# Shaping a minibinder for a Ruminococcus difficilis protein

The target is a nucleotidyltransferase domain-containing protein from Ruminococcus difficilis, possibly just one domain of it.

Target sequence: MQVWFYPEFSRHFGRYYRKGVVVMPTRSEIENTIKALLVRYNAEYALLFGSYARGEETPDSDIDVVVFGGKNFKKSNIFAFAEDLREALGINADVFEISEVDKGSPLYENLMNEGIEILR

The site combines a helical stretch of the target, K75 to E87, with neighbouring loops and a strand from A93 to F96. The binder has 64 residues and three helices.

Starting binder: QSEREYEQGKEKLKELLKEVDDIEDVKEMIENIQGKVARAEEPGVKNHYKQALEMVEKHLKALQ

In silico complex, binder last:
């Protein structure tokens, strides 16, 4: 997996221009990274949603993920999960645990309508 | 833009800490973040993790 830095968007994980072109992670790289993190943190599965799920992503897009942690997942690990994801993929990630998401909210509706299931 | 993303991450961490009161879990968070500070090569990334570390250390102190 390649990590690229883009100075205008994140000093944390940075995106990189190579000859003026930002290199974005592939769907397979995203899924494999999330699968590895699900195992690392004992979470059950995740839903990828937002622009990356719709195939509408741009170099400025965040990766949007909801983690369904389950009984063995420690909520305290959600910050580490998010930071590991950002570091591995080199782009910003917006990560929630499902308990943070109200079932009546627009976010929940988006998850149910467009979420792509990623199993460990 | 990247400063905005760092601030958003810290706000999420602040909200998370309101729900984490197990001292051993907080200590594990500290150990993880300490590792990230040590491994960070870019000054902005290192500073981000140092700020996160301060937040979690303050939370631990409040629990003890």
């Amino acid at each position: 997996m390649q990590v690229w830095f883009y100075p205008e968007f994140s000093r944390h994980f940075g995106r990189y221009y190579r000859k003026g072109v930002v290199v974005m992670p592939t769907r397979s790289e995203i899924e494999n990274t999330i699968k590895a993190l699900l195992v690392r943190y004992n979470a059950e599965y995740a839903l990828l949603f937002g622009s990356y799920a719709r195939g509408e992503e741009t170099p400025d897009s965040d990766i949007d993920v909801v983690v369904f942690g389950g009984k063995n997942f420690k909520k305290s690990n959600i910050f580490a999960f998010a930071e590991d994801l950002r570091e591995a993929l080199g782009i910003n990630a917006d990560v929630f645990e499902i308990s943070e998401v109200d079932k009546g909210s627009p976010l929940y509706e988006n998850l149910m309508n467009e979420g792509i299931e990623i199993l460990r | 833009q990247s400063e905005r993303e760092y601030e958003q991450g810290k706000e999420k961490l602040k909200e998370l800490l309101k729900e984490v009161d197990d001292i051993e879990d907080v200590k594990e968070m500290i150990e993880n973040i300490q590792g990230k500070v040590a491994r960070a090569e870019e000054p902005g990334v290192k500073n981000h993790y140092k700020q996160a570390l301060e937040m979690v250390e303050k939370h631990l102190k409040a629990l003890q």

All structures here are computer models, and binding effects are predicted from them rather than measured. Each variant is built on and compared with the current lead, initially the starting binder.

## 1. E28Y

Problem: Binder E28, in helix 2, forms a salt bridge with target K74. Say whether E28Y raises predicted binding.

Solution: It doesn't; it lowers it sharply, and the edit is dropped. The model finds no reliable placement for the binder. Losing the charge pair, adding a bulky ring, or both may be responsible.

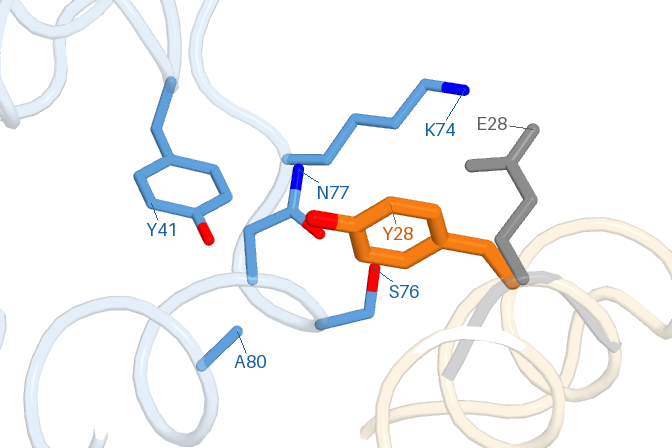
E28Y, overlaid on the lead's pose near target K74 and S76, with the old side chain gray, the new one orange and target residues blue. The close-ups each come from a single predicted structure, whose polar contacts are dashed; some don't hold up in repeat predictions, and the text doesn't count them.

## 2. L13Y and I33L

Problem: Binder L13 (helix 1) and I33 (helix 2) both rest against target F79. Does predicted binding get worse or better with L13Y and I33L?

Solution: Much worse, most likely, so neither is kept. The binder sits differently, with Y13 against target W4 and F79, and L33 only grazing target E83. Together the edits probably spoil the hydrophobic fit around F79.

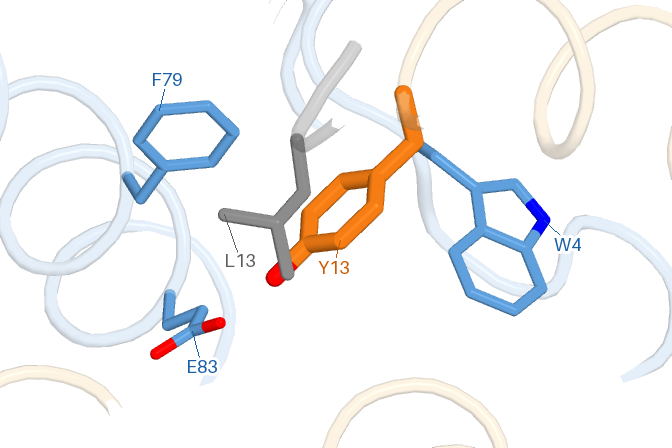
L13Y with target W4, F79 and E83.

## 3. M29Q and E42D

Problem: Binder M29 (helix 2) lies against target S76, while E42, in a loop, brushes target R11. Would M29Q with E42D tighten or loosen the modelled grip?

Solution: Loosen it greatly, and the lead stays. No dependable pose emerges. A polar amide may be a poor substitute for methionine's greasy chain, though the two edits cannot be judged separately.

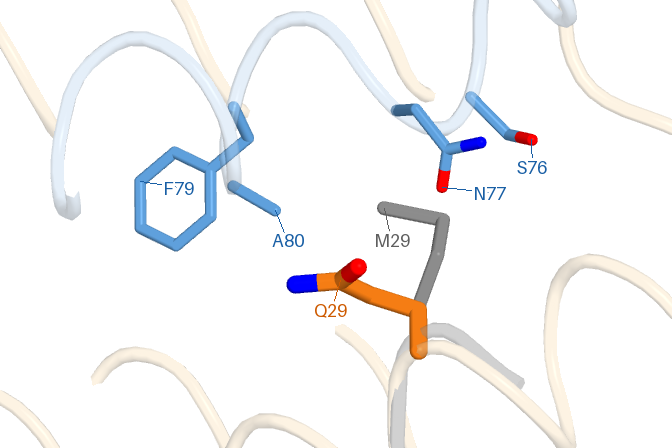
M29Q, overlaid on the lead's pose near target S76, N77 and F79.

## 4. N32M and K36H

Problem: In binder helix 2, N32 skims target Y41 and A80, and K36 forms salt bridges with target D84 and E87. Categorise N32M with K36H: affinity-enhancing, affinity-reducing or affinity-neutral.

Solution: Strongly affinity-reducing, by prediction, and both are discarded. The binder's placement becomes uncertain. Histidine, shorter and mostly uncharged, may serve the two acids poorly, but the methionine could also be at fault.

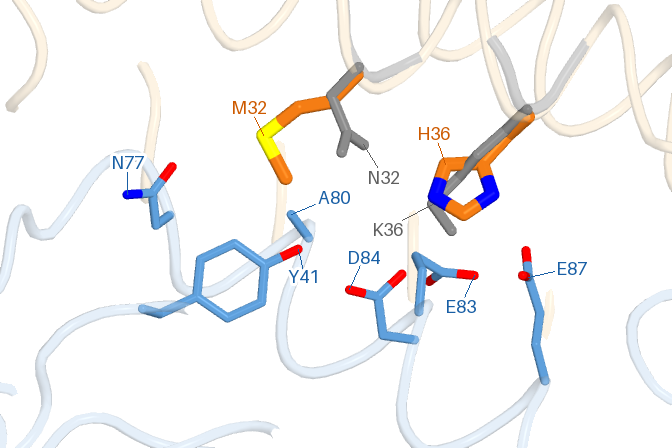
N32M and K36H, overlaid on the lead's pose near target Y41, A80, D84 and E87.

## 5. E5Q

Problem: Binder E5 (helix 1) touches target N92 and sits close to the like charge of target D62. Would the E5Q variant be a stronger or a weaker candidate for binding?

Solution: Stronger, the model suggests, and it becomes the current lead. The pose shifts, and Q5 lies against target R86 and N92. Glutamine probably relieves the repulsion while keeping glutamate's reach.

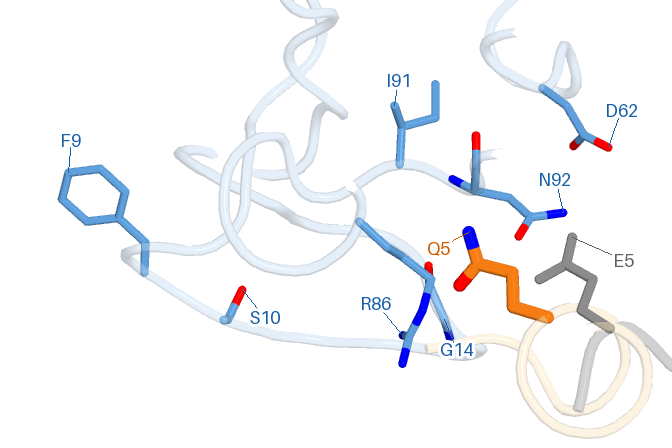
E5Q with target D62, R86 and N92.

## 6. Q5N and E19D

Problem: In binder helix 1, Q5 touches target R86 and N92, and E19 forms a salt bridge with target K75. Say whether Q5N with E19D raises predicted binding.

Solution: It doesn't; it lowers it, so the lead is unchanged. N5 touches only target N92, and D19 has no lasting contact. Each side chain is one carbon shorter, and lost reach at either could explain the decline.

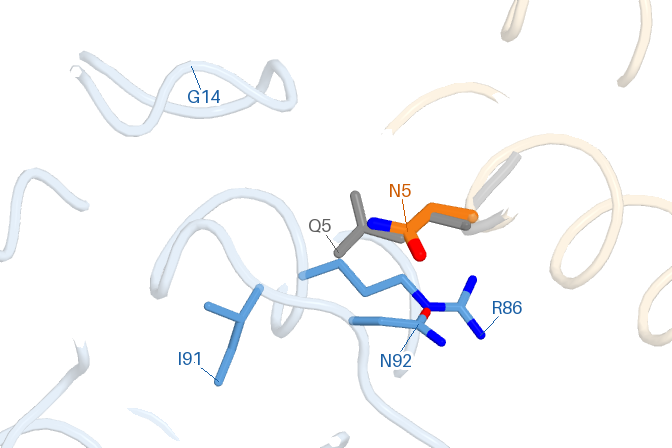
Q5N with target R86, I91 and N92.

## 7. K36R

Problem: Binder K36 pairs with target D84 and E87. Can you tell whether predicted binding gets worse or better with K36R?

Solution: Better, most likely, and K36R joins the lead. R36 keeps both salt bridges, lies against target E83 and hydrogen-bonds to the backbone of target A80. Arginine's broad, donor-rich tip seems to outweigh two losses: binder H48's hydrogen bond to target E83 and binder Y49's packing against target E87.

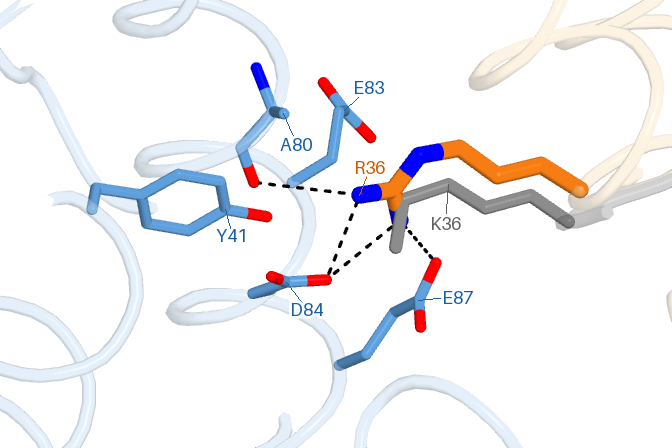
K36R with target A80, E83, D84 and E87.

## 8. A40E and E42I

Problem: Binder loop residues A40 and E42 have no persistent target contact. Would A40E with E42I tighten or loosen the modelled grip?

Solution: Loosen it, and neither is retained. I42 finds no partner, while E40 comes near target E87. Repulsion between these acids is a plausible cause, though it is not tested alone.

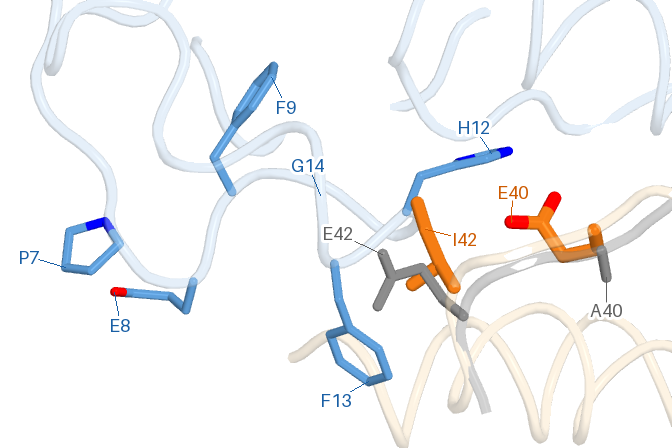
E42I and A40E with target P7, E8, F9 and H12.

## 9. R36K and Y49N

Problem: Binder R36 engages target A80, E83, D84 and E87. Binder Y49 (helix 3) rests on target E83 and hydrogen-bonds to it and E87. Categorise the expected effect of R36K with Y49N on affinity: enhancing, reducing or neutral.

Solution: Heavily reducing, so the lead stands. K36 retains only the salt bridges, and N49 loses steady contact. Undoing the earlier arginine gain probably costs something, and asparagine appears too short to do tyrosine's job.

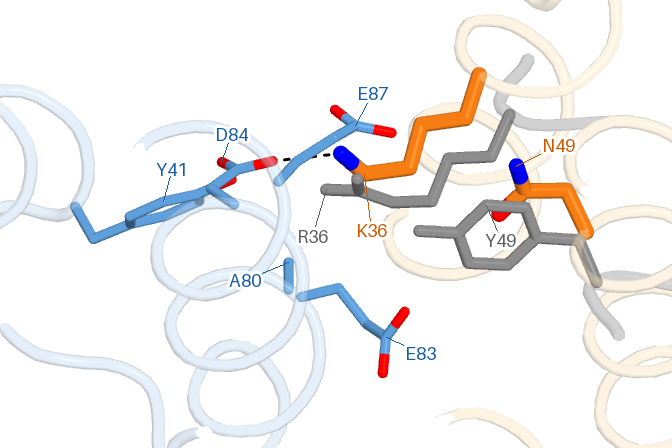
R36K and Y49N with target A80, E83, D84 and E87.

## 10. E7Q

Problem: Binder E7 (helix 1) makes no regular contact with the target. Would the E7Q variant be a stronger or a weaker candidate for binding?

Solution: Neither; it seems equivalent in the model and is not adopted. Q7 also has no partner, so removing this charge presumably changes little at the interface.

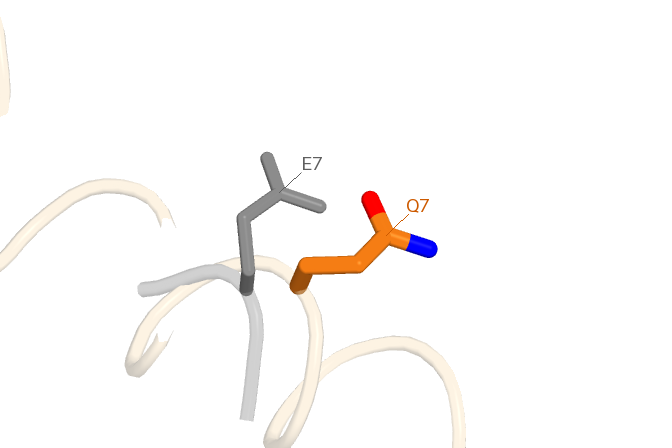
E7Q, with no target residue near enough to draw.

## 11. E19D and R36Y

Problem: Binder E19 now only grazes target K75, while R36 holds target A80, E83, D84 and E87. Say whether E19D with R36Y raises predicted binding.

Solution: It doesn't; binding is about flat, and the lead remains. In a shifted pose, D19 forms a salt bridge with target K75. Y36 lies along the three acids and hydrogen-bonds to target D84 and the A80 backbone. Binder Q5 loses target N92, and binder Y49 its hydrogen bond to target E87. The new contacts may offset these losses and arginine's missing salt bridges.

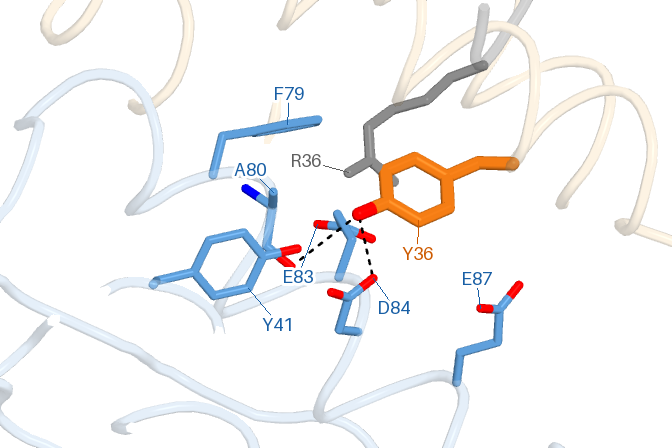
R36Y with target A80, E83, D84 and E87.

## 12. G9H and E19S

Problem: In binder helix 1, G9 and E19 make only glancing contact with target F79 and K75, respectively. Does predicted binding get worse or better with G9H and E19S?

Solution: Better, most likely, and both enter the lead. The pose shifts, and H9 rests on target R86 and hydrogen-bonds to it and N92. S19 still only skims target K75. Histidine plausibly fills space that glycine left empty, although neither edit is tested alone.

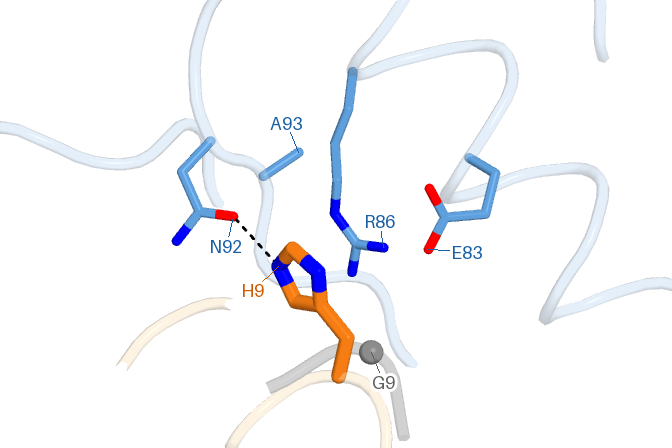
G9H with target E83, R86, N92 and A93.

## 13. A52V

Problem: Binder A52 (helix 3) scarcely reaches target F79. Would A52V tighten or loosen the modelled grip?

Solution: Neither, likely, so alanine stays. V52 does pack against target F79, and binder D25 gains packing with target K74. The contacts don't explain why this brings no clear benefit.

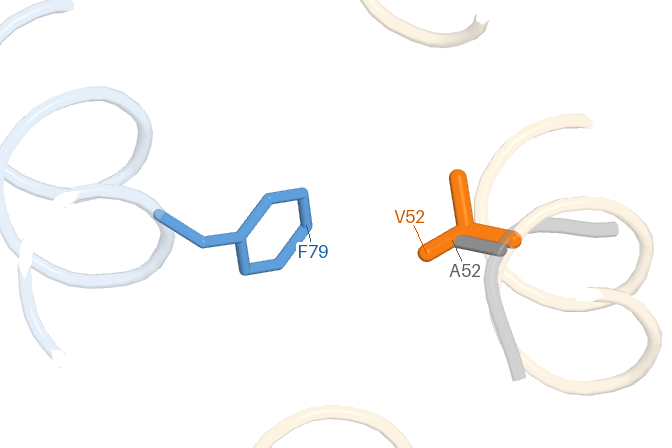
A52V with target F79.

## 14. E41Q

Problem: Binder E41, in a loop, has no stable target contact. Categorise E41Q: affinity-enhancing, affinity-reducing or affinity-neutral.

Solution: Affinity-neutral, as computed, and it is set aside. Q41 is equally unengaged, which suggests the charge here matters little.

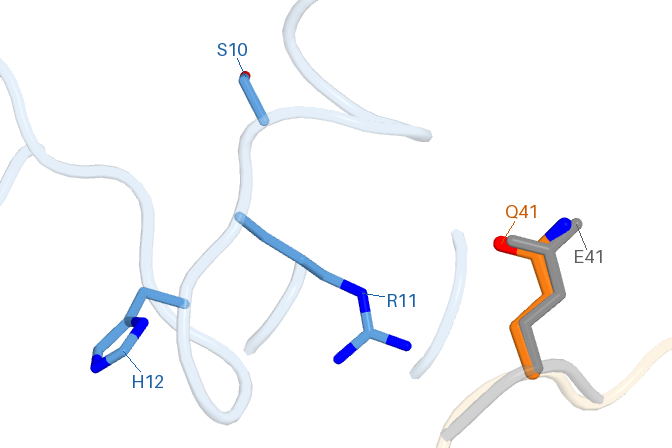
E41Q with target S10, R11 and H12.

## 15. M29Y

Problem: Binder M29 rests against target S76. Would the M29Y variant be a stronger or a weaker candidate for binding?

Solution: Far weaker, the prediction says, so methionine stays. Y29 meets target F79 instead of S76, and binder I33 loses its contact with F79. The rigid ring seems to disrupt packing that a slim, flexible, nonpolar chain allows.

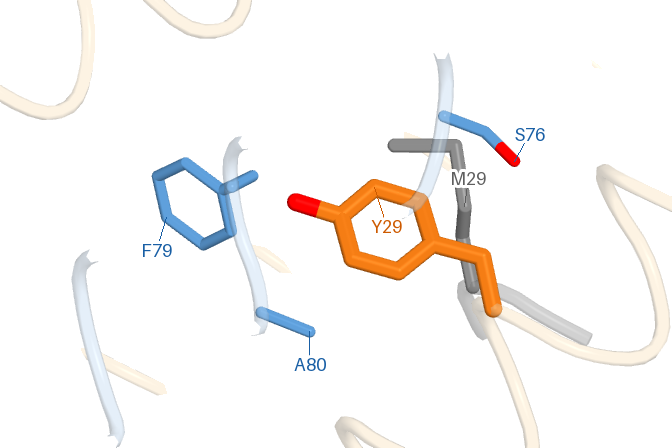
M29Y with target S76, F79 and A80.

## 16. D25S

Problem: Binder D25 (helix 2) forms a salt bridge with target K74. Say whether D25S raises predicted binding.

Solution: It doesn't; binding is roughly level, and the lead is kept. S25 merely brushes target K74 and S76, while binder L16 gains contact with S76. The bridge may be dispensable because binder E28 also pairs with that lysine.

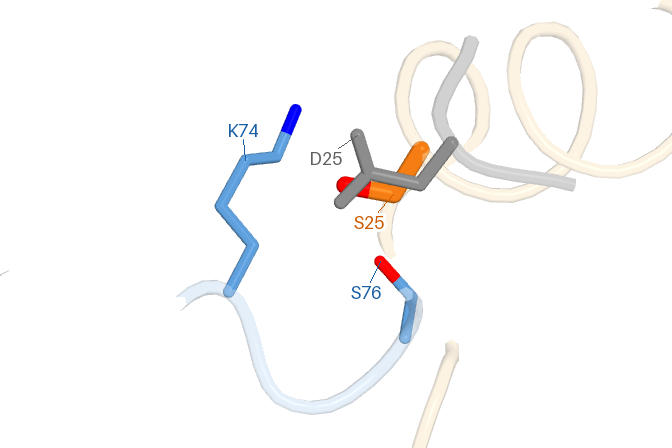
D25S with target K74 and S76.

## 17. E41A

Problem: Binder loop residue E41 has no consistent partner on the target. Can you tell whether predicted binding gets worse or better with E41A?

Solution: Most likely neither, and the edit is left out. A41 makes no steady contact either. With glutamine and alanine both tolerated, this side chain appears to contribute little.

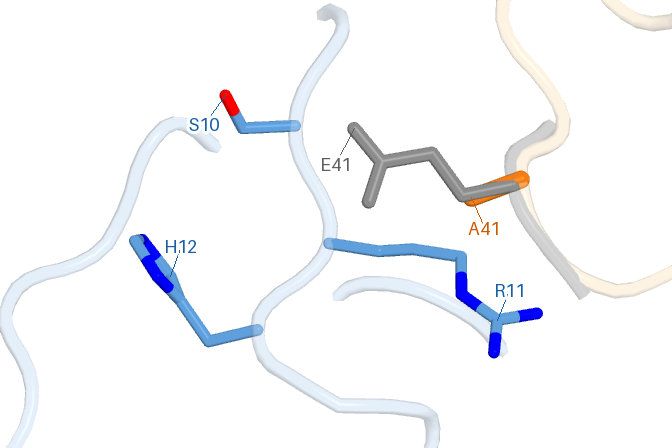
E41A with target S10, R11 and H12.

## 18. Q8H and I33L

Problem: Binder Q8 (helix 1) lightly touches target N92 and D94, and I33 packs against target F79. Would Q8H with I33L tighten or loosen the modelled grip?

Solution: Neither, likely, so the lead holds. H8 hydrogen-bonds to target D94, but L33 only grazes target F79. Binder L16, H48 and A52 gain contacts with target S76, E83 and F79, respectively. These gains may balance looser packing at position 33.

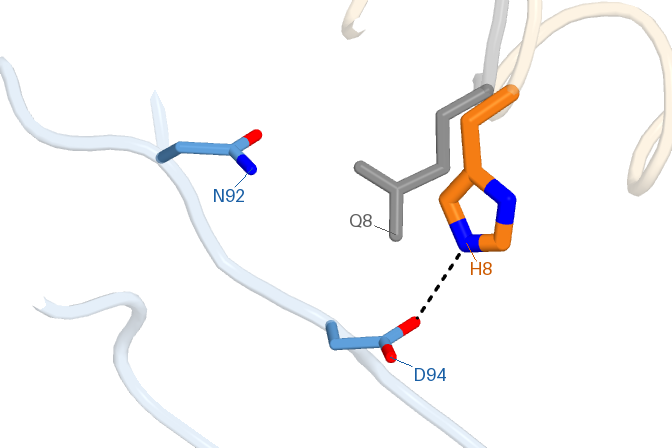
Q8H with target N92 and D94.

## What this target wants

The best design is variant 12, which carries E5Q, G9H, E19S and K36R and is predicted to bind far better than the starting binder.

Final binder: QSERQYEQHKEKLKELLKSVDDIEDVKEMIENIQGRVARAEEPGVKNHYKQALEMVEKHLKALQ

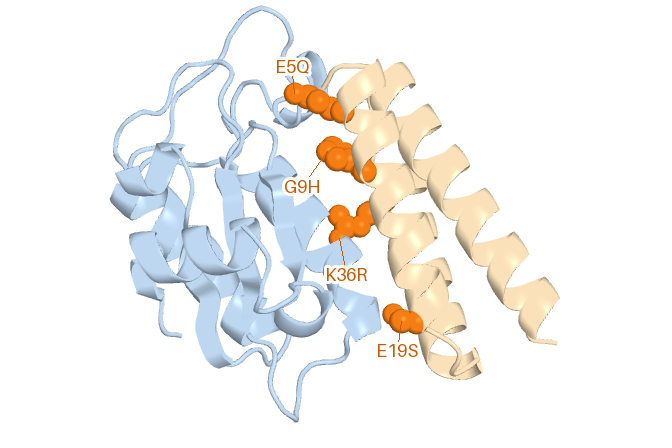
The final complex, with the target pale blue, the binder pale orange and side chains that differ from the start shown as orange spheres.

The predictions favor aliphatic side chains along target K75 to F79: binder L13 and I33 against F79, M29 and V20 against S76, and L16 against K75 and I78. Variants with tyrosine at binder position 13 or 29 fare badly, though only the latter is tested alone.

The target's acidic patch of E83, D84 and E87 suits long hydrogen-bond donors, namely binder R36 and Y49. Tyrosine at 36 is tolerated alongside E19D. Near target R86 and N92, the models prefer neutral polar residues: binder Q5, and H9 as introduced with S19.

The best design also keeps binder E28 paired with target K74, and binder K12, never varied, with target D94 and E100. Binder positions 7, 25 and 41 look more forgiving. Above all, the predictions favor avoiding acids near target D62 and probably E87, bulky rings at binder positions 28 and 29, and shortened side chains where the interface depends on reach.